Q: What chemical problem does this site pose? The target is a bacterial KTSC domain-containing protein, and the binder is a nanobody.

Target sequence: MEKYLNKSGNSGVEAYDIGLDYIKVKFKTSSLIYVYTYKIPGVREVNLMKGLAQQGLGLSTYISQHIKTNFERTE

Starting nanobody: EVQLVESGGGLVQPGGSLRLSCAASGRTSNAIQIGWYRQAPGKGRELVAGIVPRTGRTGYADSVKGRFTISRDNAKNTLYLQMNSLRPEDTAVYYCAFLLLTSDGGSTEAYEYWGQGTLVTVSS

A model of the two together, with the target as the first chain:
Amino acid sequence: MEKYLNKSGNSGVEAYDIGLDYIKVKFKTSSLIYVYTYKIPGVREVNLMKGLAQQGLGLSTYISQHIKTNFERTE
Amino acid sequence: EVQLVESGGGLVQPGGSLRLSCAASGRTSNAIQIGWYRQAPGKGRELVAGIVPRTGRTGYADSVKGRFTISRDNAKNTLYLQMNSLRPEDTAVYYCAFLLLTSDGGSTEAYEYWGQGTLVTVSS
């Protein structure tokens, strides 16, 4: 997984992994890896998450405000 | 800003091979994901193969794994799809797509740019 740049300094996201039809997110406070896919929550949401993750700003806020618990699975 | 032109499609017999090209113009250094999709008659568009430029990871749909190979020539700004052992069910219009990160004033967006498509027909 790649380390999240955390440009804000206060994000709860630790790391992420971008795949073809998914993004995986690791949070600082959890041992689980959350898997967001083109199926759940969907293509538009996952593509935006990929962009925010790679930029290092806004990913945690987007998840908390728009995605919430709408992930396909945890690992 | 980004324009994509696919080529290399055509009519081929089952078991044959084709190599698709996607020539990109414009700046693609900020691409999050680049890849190939296809749409068979009467069906939705599906992801076939892709590359994540930041990590170099490649991936394939299960239906093409072992038969198709995606590659990129950065010097020519061109994406390729080598299709081997073609089957009638591979008949589709093939599209290349680039997912780019862009910033517009204070908002970061991920936009997909698509080519016009190139037709691949696999038939006896």

A: The nanobody has to match a surface where greasy and polar groups sit side by side. One part is a target helix bearing Arg44, Asn47, Leu48, Lys50, Gly51, Leu52, Gln54 and Gln55. The other is a stretch of strand and loop from Asp17 to Tyr22, including hydrophobic Ile18 and Leu20.

Every structure and outcome here is a model's prediction, with nothing measured at the bench. Numbering runs sequentially along each chain, without an antibody scheme. All changes are to the binder, and each candidate is compared with the baseline, the best design so far.

Q: What happens with arginine 57 to histidine plus glycine 59 to isoleucine, both in CDR2? Arg57 forms a salt bridge with target Asp17 and a hydrogen bond with Tyr22, while Gly59 grazes target Leu20.

A: The pair is predicted to be strongly deleterious, and no reliable pose emerges. Histidine is shorter and mostly uncharged, so it may fail to hold Asp17, but the isoleucine could also be responsible.

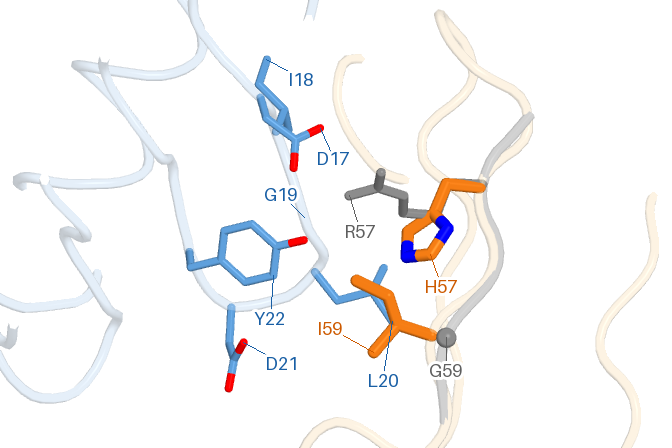
Arginine 57 to histidine and glycine 59 to isoleucine, laid onto the earlier pose near target Asp17, Leu20 and Tyr22, with old side chains gray, new ones orange and target residues blue. In every panel, a dashed line is a polar contact in that particular model; the text goes by what most predictions agree on, which may be fewer bonds.

Q: And glycine 59 to tryptophan alone, at that light contact with target Leu20?

A: That is predicted to be deleterious. Trp59 packs against Leu20, but binder Arg57 loses its hydrogen bond to target Tyr22. The bulky ring may disturb its neighbor.

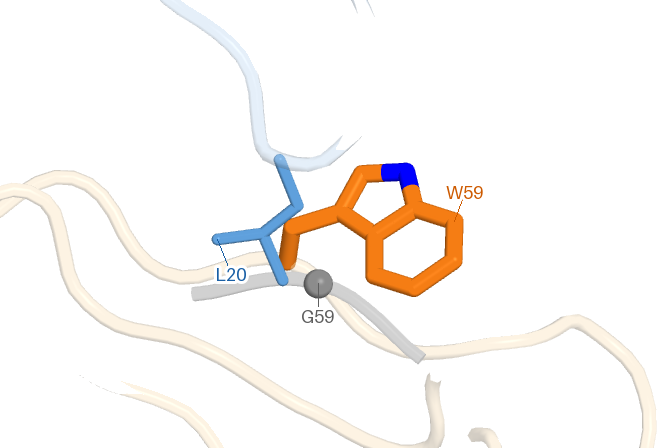
Glycine 59 to tryptophan, beside target Leu20.

Q: In CDR3, Leu99 rests against target Asn47. What about leucine 99 to phenylalanine?

A: The prediction is strongly deleterious, with no dependable placement of the binder. A rigid ring may not fit where leucine meets the helix.

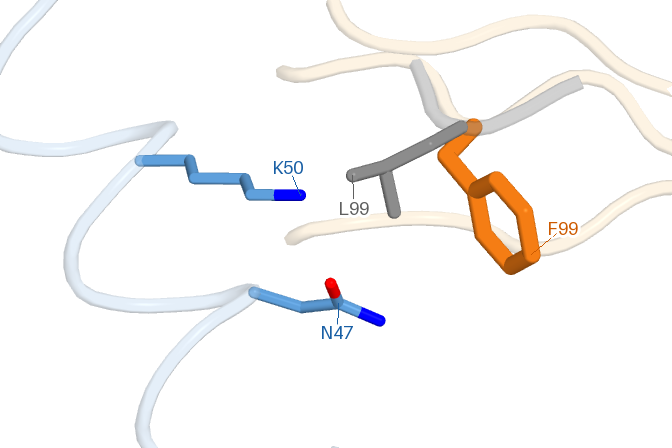
Leucine 99 to phenylalanine, laid onto the earlier pose near target Asn47 and Lys50.

Q: How does glycine 59 to aspartate with leucine 99 to isoleucine fare? The old residues touch target Leu20 and Asn47, respectively.

A: Together they are predicted to be deleterious. Asp59 packs on Leu20, Ile99 still meets Asn47, and binder Glu112 gains a hydrogen bond to Asn47. These contacts do not explain the decline.

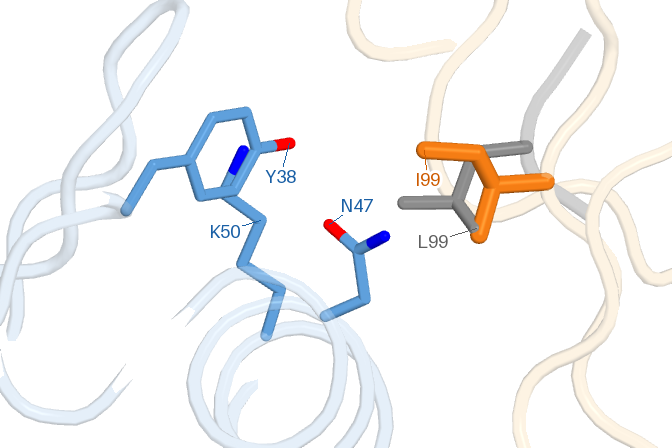
Leucine 99 to isoleucine, near target Tyr38, Asn47 and Lys50.

Q: What of glycine 59 to phenylalanine, by target Leu20, with leucine 101 to isoleucine? Leu101 lies against target Gly51 and Gln55.

A: A deleterious effect is predicted. Phe59 covers target Gly19 and Leu20, and Ile101 keeps both helix contacts. Glycine may allow a backbone shape that larger residues resist, though the two changes cannot be separated.

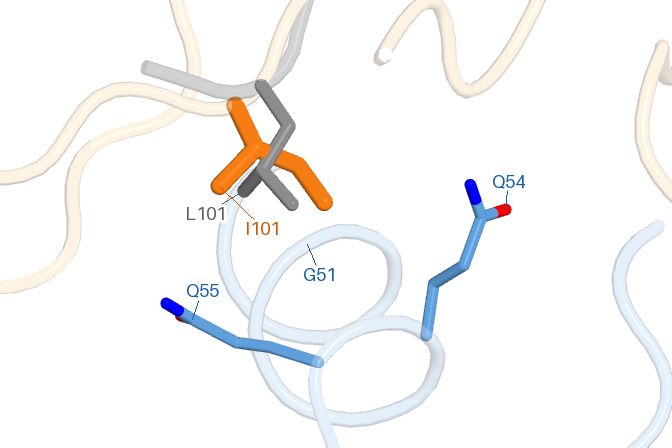
Leucine 101 to isoleucine, near target Gly51, Gln54 and Gln55.

Q: Suppose leucine 99 to phenylalanine comes with leucine 101 to asparagine, altering the contacts with target Asn47, Gly51 and Gln55?

A: This candidate is predicted to be deleterious, though less severely than Phe99 alone. Its pose is uncertain, so the difference has no clear structural explanation.

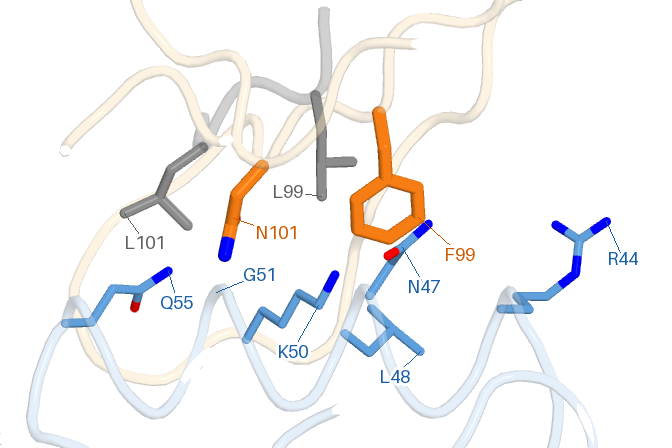
Leucine 101 to asparagine and leucine 99 to phenylalanine, near target Asn47, Gly51 and Gln55.

Q: In CDR2, Val52 packs on target Ile18, and Thr55 brushes target Glu2. What about valine 52 to threonine with threonine 55 to serine?

A: Modest as they look, they are predicted to be deleterious, and the binder has no trustworthy pose. Each removes a methyl group, which might weaken the packing.

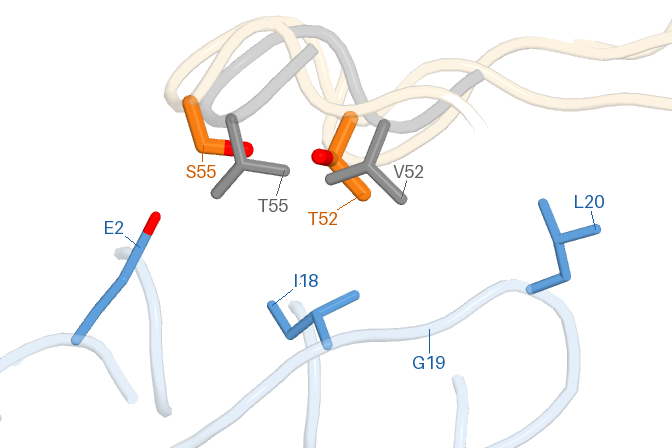
Valine 52 to threonine and threonine 55 to serine, near target Glu2 and Ile18.

Q: What does leucine 99 to glutamate do at the contact with target Asn47?

A: It is predicted to be strongly deleterious, again without a reliable pose. Although target Lys50 is nearby, partly burying a charge probably costs more than any pairing returns.

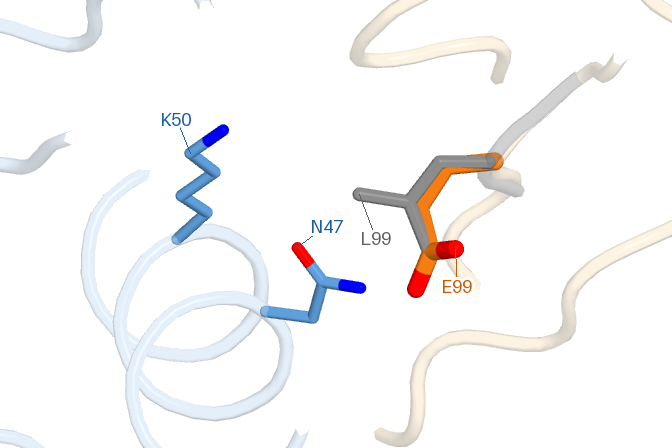
Leucine 99 to glutamate, laid onto the earlier pose near target Asn47 and Lys50.

Q: Ile32 in CDR1 packs against target Lys50 and Gln54. How about isoleucine 32 to leucine, with glycine 59 to valine next to target Leu20?

A: The model predicts a strongly deleterious result and cannot place the binder confidently. Isoleucine's branching may matter, but every candidate replacing Gly59 has declined, so the blame is unclear.

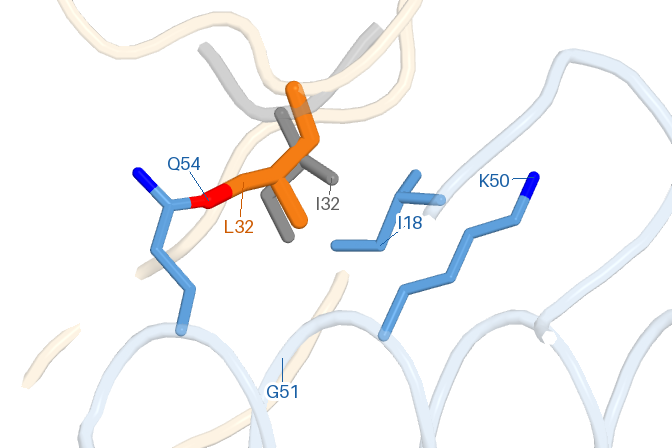
Isoleucine 32 to leucine, near target Ile18, Lys50, Gly51 and Gln54.

Q: What about arginine 54 to alanine with threonine 108 to proline? Arg54 makes a salt bridge with target Glu2 and packs on Gln54, while Thr108 packs against and hydrogen-bonds to target Gln55.

A: This pair is predicted to be beneficial and becomes the baseline. Ala54 only grazes target Gln54, Pro108 packs on target Leu52, and binder Gln33 stops packing on target Leu20. An exposed salt bridge may be worth little, and proline may stiffen CDR3 while adding a nonpolar contact. Neither change can take the credit alone.

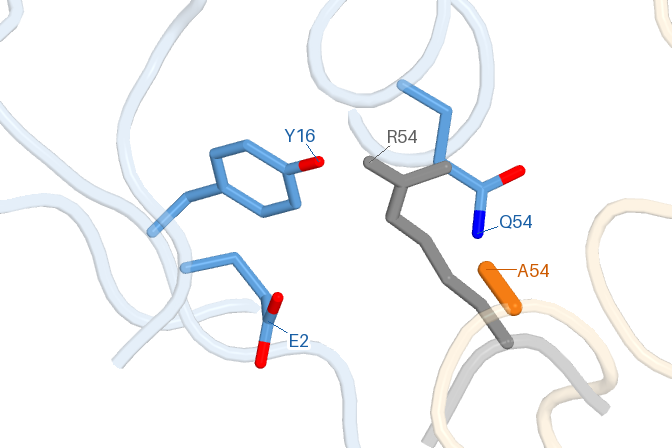
Arginine 54 to alanine, near target Glu2, Tyr16 and Gln54.

Q: And arginine 57 to lysine, where arginine engages target Asp17 and Tyr22?

A: The predicted effect is beneficial, and Lys57 joins the baseline. It keeps both interactions, and the backbone of binder Ile32 gains a hydrogen bond to target Gln54. The slimmer cation may let the loops settle more closely.

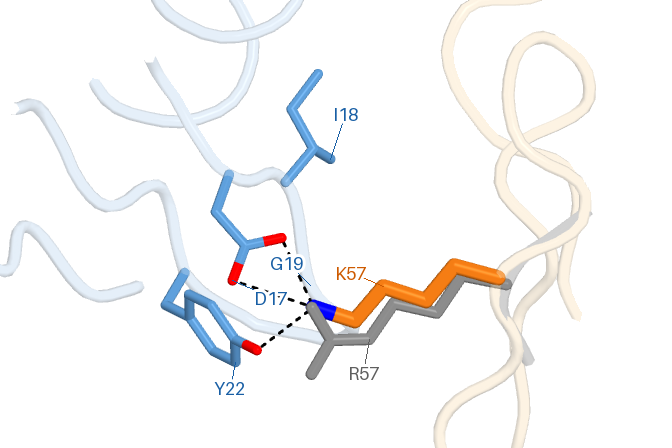
Arginine 57 to lysine, near target Asp17, Ile18 and Tyr22.

Q: Gln33 hydrogen-bonds to target Lys50 and the backbone of Leu20, and Ala54 grazes target Gln54. What follows from glutamine 33 to serine with alanine 54 to arginine?

A: They are predicted to be strongly deleterious. Arg54 regains its salt bridge with target Glu2, but Ser33 hardly reaches Lys50, and binder Ile32 loses its backbone bond. Serine is probably too short to link the target's loop and helix, though the arginine may contribute.

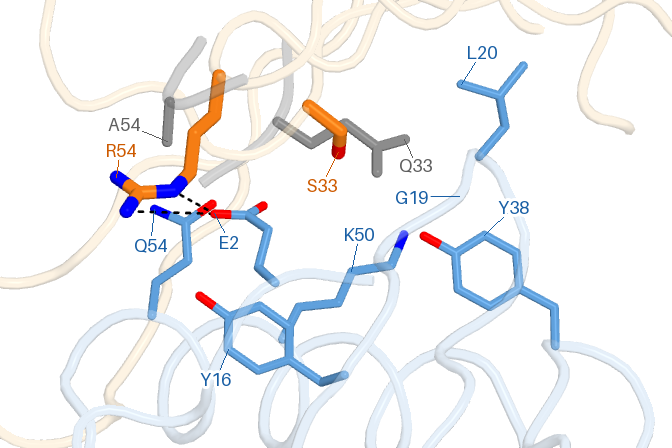
Glutamine 33 to serine and alanine 54 to arginine, near target Glu2, Leu20, Lys50 and Gln54.

Q: What about glycine 50 to proline with glutamate 109 to serine? In the baseline, Gly50 lightly touches target Leu20, and Glu109 forms a salt bridge with target Arg44.

A: A strongly deleterious outcome is predicted. Pro50 packs on Leu20, but Ser109 only skims target Leu48. Binder Gln33 loses its bond to the Leu20 backbone, and framework Leu47 leaves target Tyr38. The missing charge pair or a backbone strained by proline could account for it.

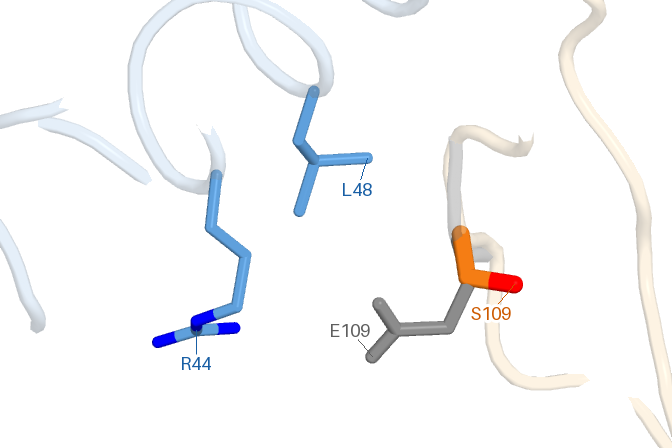
Glutamate 109 to serine, near target Arg44 and Leu48.

Q: How does glutamine 33 to tryptophan fare with glutamate 109 to tryptophan? The old residues bond with target Leu20, Lys50 and Arg44.

A: This is predicted to be strongly deleterious, with no credible pose. Two large rings probably crowd the interface while removing polar links.

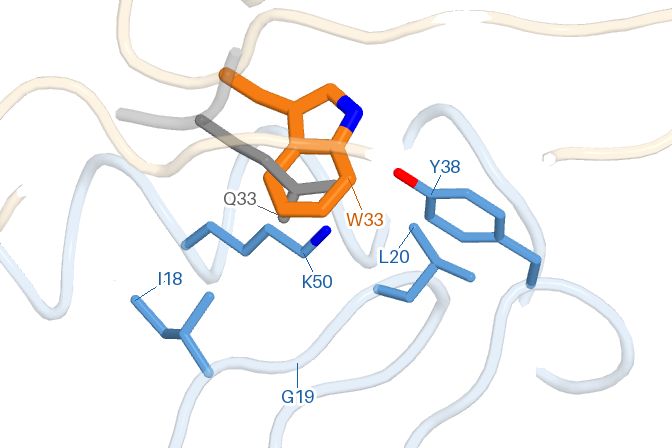
Glutamine 33 to tryptophan, near target Gly19, Leu20, Tyr38 and Lys50.

Q: And valine 52 to threonine, against target Ile18, with glutamate 109 to aspartate, opposite target Arg44?

A: The combination is predicted to be neutral, so the baseline stands. Asp109 keeps the salt bridge, Thr52 lightly touches target Ile18 and Gln54, and binder Gln33 shifts its bond from the backbone of target Leu20 to that of Gly19. Charge seems to matter more than length at 109, and threonine at 52 is tolerable in this setting.

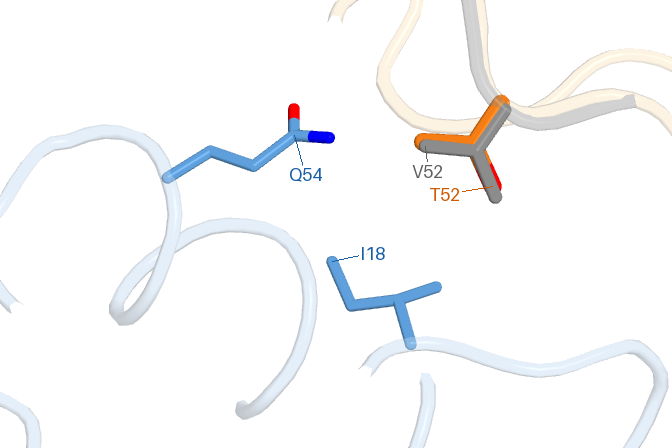
Valine 52 to threonine, near target Ile18 and Gln54.

Q: What about alanine 54 to arginine with threonine 55 to phenylalanine? Ala54 skims target Gln54, and Thr55 now packs on target Glu2.

A: The prediction is deleterious. Arg54 hydrogen-bonds to the backbone of target Gln54, Phe55 packs on target Glu2 and Tyr16, and binder Lys57 gains a bond to the target Ile18 backbone. However, binder Ile32 stops packing on Gln54, and binder Leu47 loses target Tyr38. Added bulk at this edge may unseat contacts elsewhere.

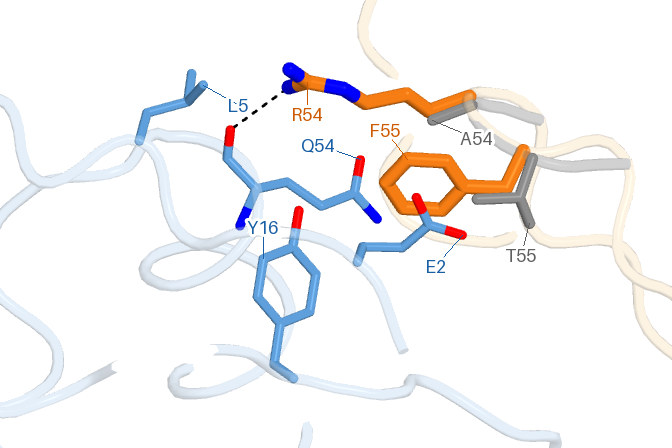
Threonine 55 to phenylalanine and alanine 54 to arginine, near target Glu2, Tyr16 and Gln54.

Q: What happens with glycine 50 to asparagine plus proline 108 to leucine? Gly50 grazes target Leu20, and Pro108 packs on target Leu52.

A: They are predicted to be beneficial, and both enter the baseline. Asn50 packs on Leu20 and hydrogen-bonds to its backbone, while binder Gln33 moves its bond to target Gly19. Binder Lys57 adds a bond to the target Ile18 backbone, and binder Leu47 gains target Asp21. Leu108 only brushes target Leu48, Leu52 and Gln55. The richer backbone bonding is a plausible reason, although neither change is tested alone.

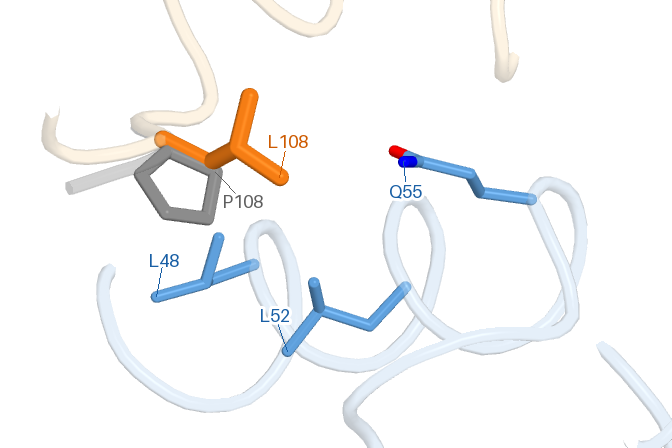
Proline 108 to leucine, near target Leu48, Leu52 and Gln55.

Q: And leucine 99 to alanine, against target Asn47, with leucine 108 to phenylalanine, at those light helix contacts?

A: This pairing is predicted to be deleterious. Phe108 packs on target Leu52, but Ala99 scarcely reaches Asn47. Binder Ile32, Thr55 and Lys57 also lose contacts with target Gln54, Glu2 and Tyr22, respectively. A gap at 99 or a ring at 108 may shift the whole binder.

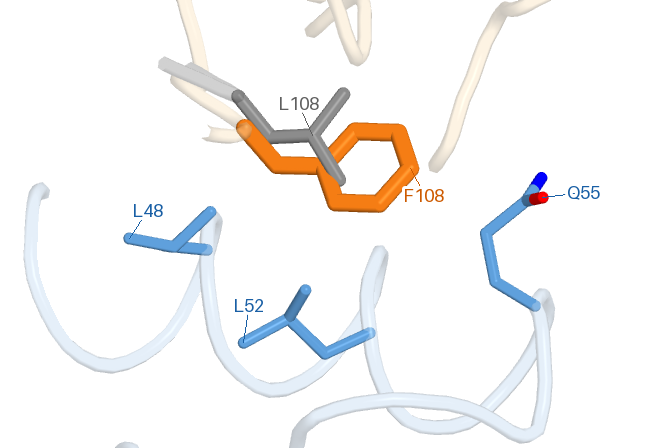
Leucine 108 to phenylalanine, near target Leu48, Leu52 and Gln55.

Q: What about lysine 57 to asparagine? Lys57 pairs with target Asp17, packs on Ile18, and hydrogen-bonds to Tyr22 and the Ile18 backbone.

A: On its own, it is predicted to be strongly deleterious, leaving no reliable pose. Asparagine lacks both the reach and the charge that lysine and arginine share.

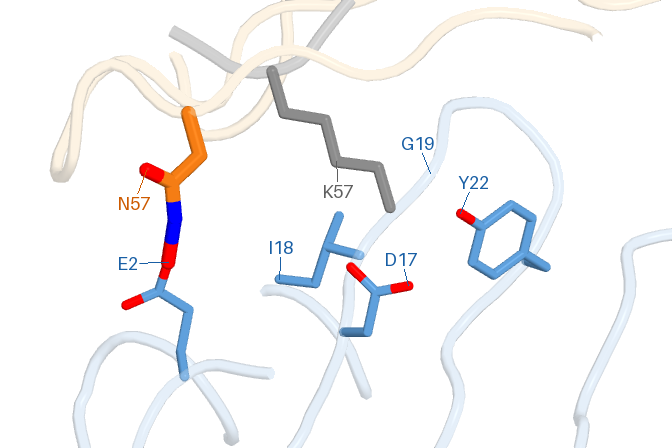
Lysine 57 to asparagine, near target Asp17, Ile18 and Tyr22.

Q: Which design is best overall?

A: The one carrying glycine 50 to asparagine, arginine 54 to alanine, arginine 57 to lysine and, by way of proline, threonine 108 to leucine. Together these are predicted to be strongly beneficial relative to the start, with a confidently modelled interface.

Final nanobody: EVQLVESGGGLVQPGGSLRLSCAASGRTSNAIQIGWYRQAPGKGRELVANIVPATGKTGYADSVKGRFTISRDNAKNTLYLQMNSLRPEDTAVYYCAFLLLTSDGGSLEAYEYWGQGTLVTVSS

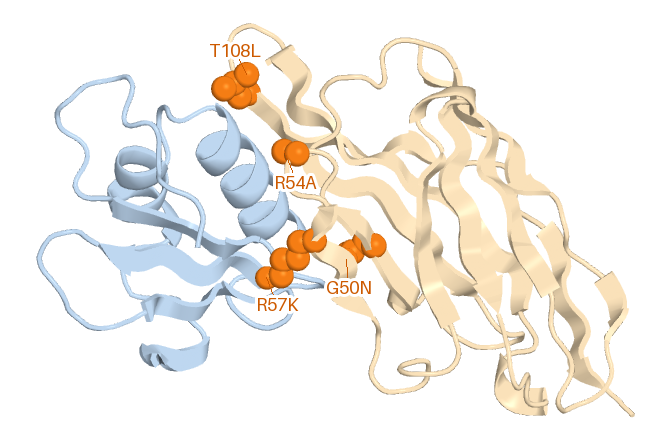
The whole final complex, with the target pale blue, the binder pale orange and side chains that differ from the start as orange spheres.

Q: So what does this target want from a binder?

A: At the target's strand and loop, the predictions favor a long cation at binder position 57, preferably lysine, for Asp17 and Tyr22. They favor amides at 33 and 50 to bond with the backbone of target Gly19 and Leu20, with Gln33 also reaching target Lys50. Binder Val52 and Leu47 supply packing on target Ile18 and Leu20.

Along the helix, they favor the binder's aliphatic Ile32, Leu99 and Leu101, plus an acid at 109 for target Arg44. A small residue at 54 and proline or leucine at 108 also fare well. Much of this rests on paired changes, so the direct evidence is firmest at 57, 59 and 99.

The predictions argue against replacing Gly59, putting a ring or an acid at 99, or using a short, uncharged residue at 57. Every candidate that adds a large aromatic side chain is predicted to be deleterious, even where the ring makes new contacts.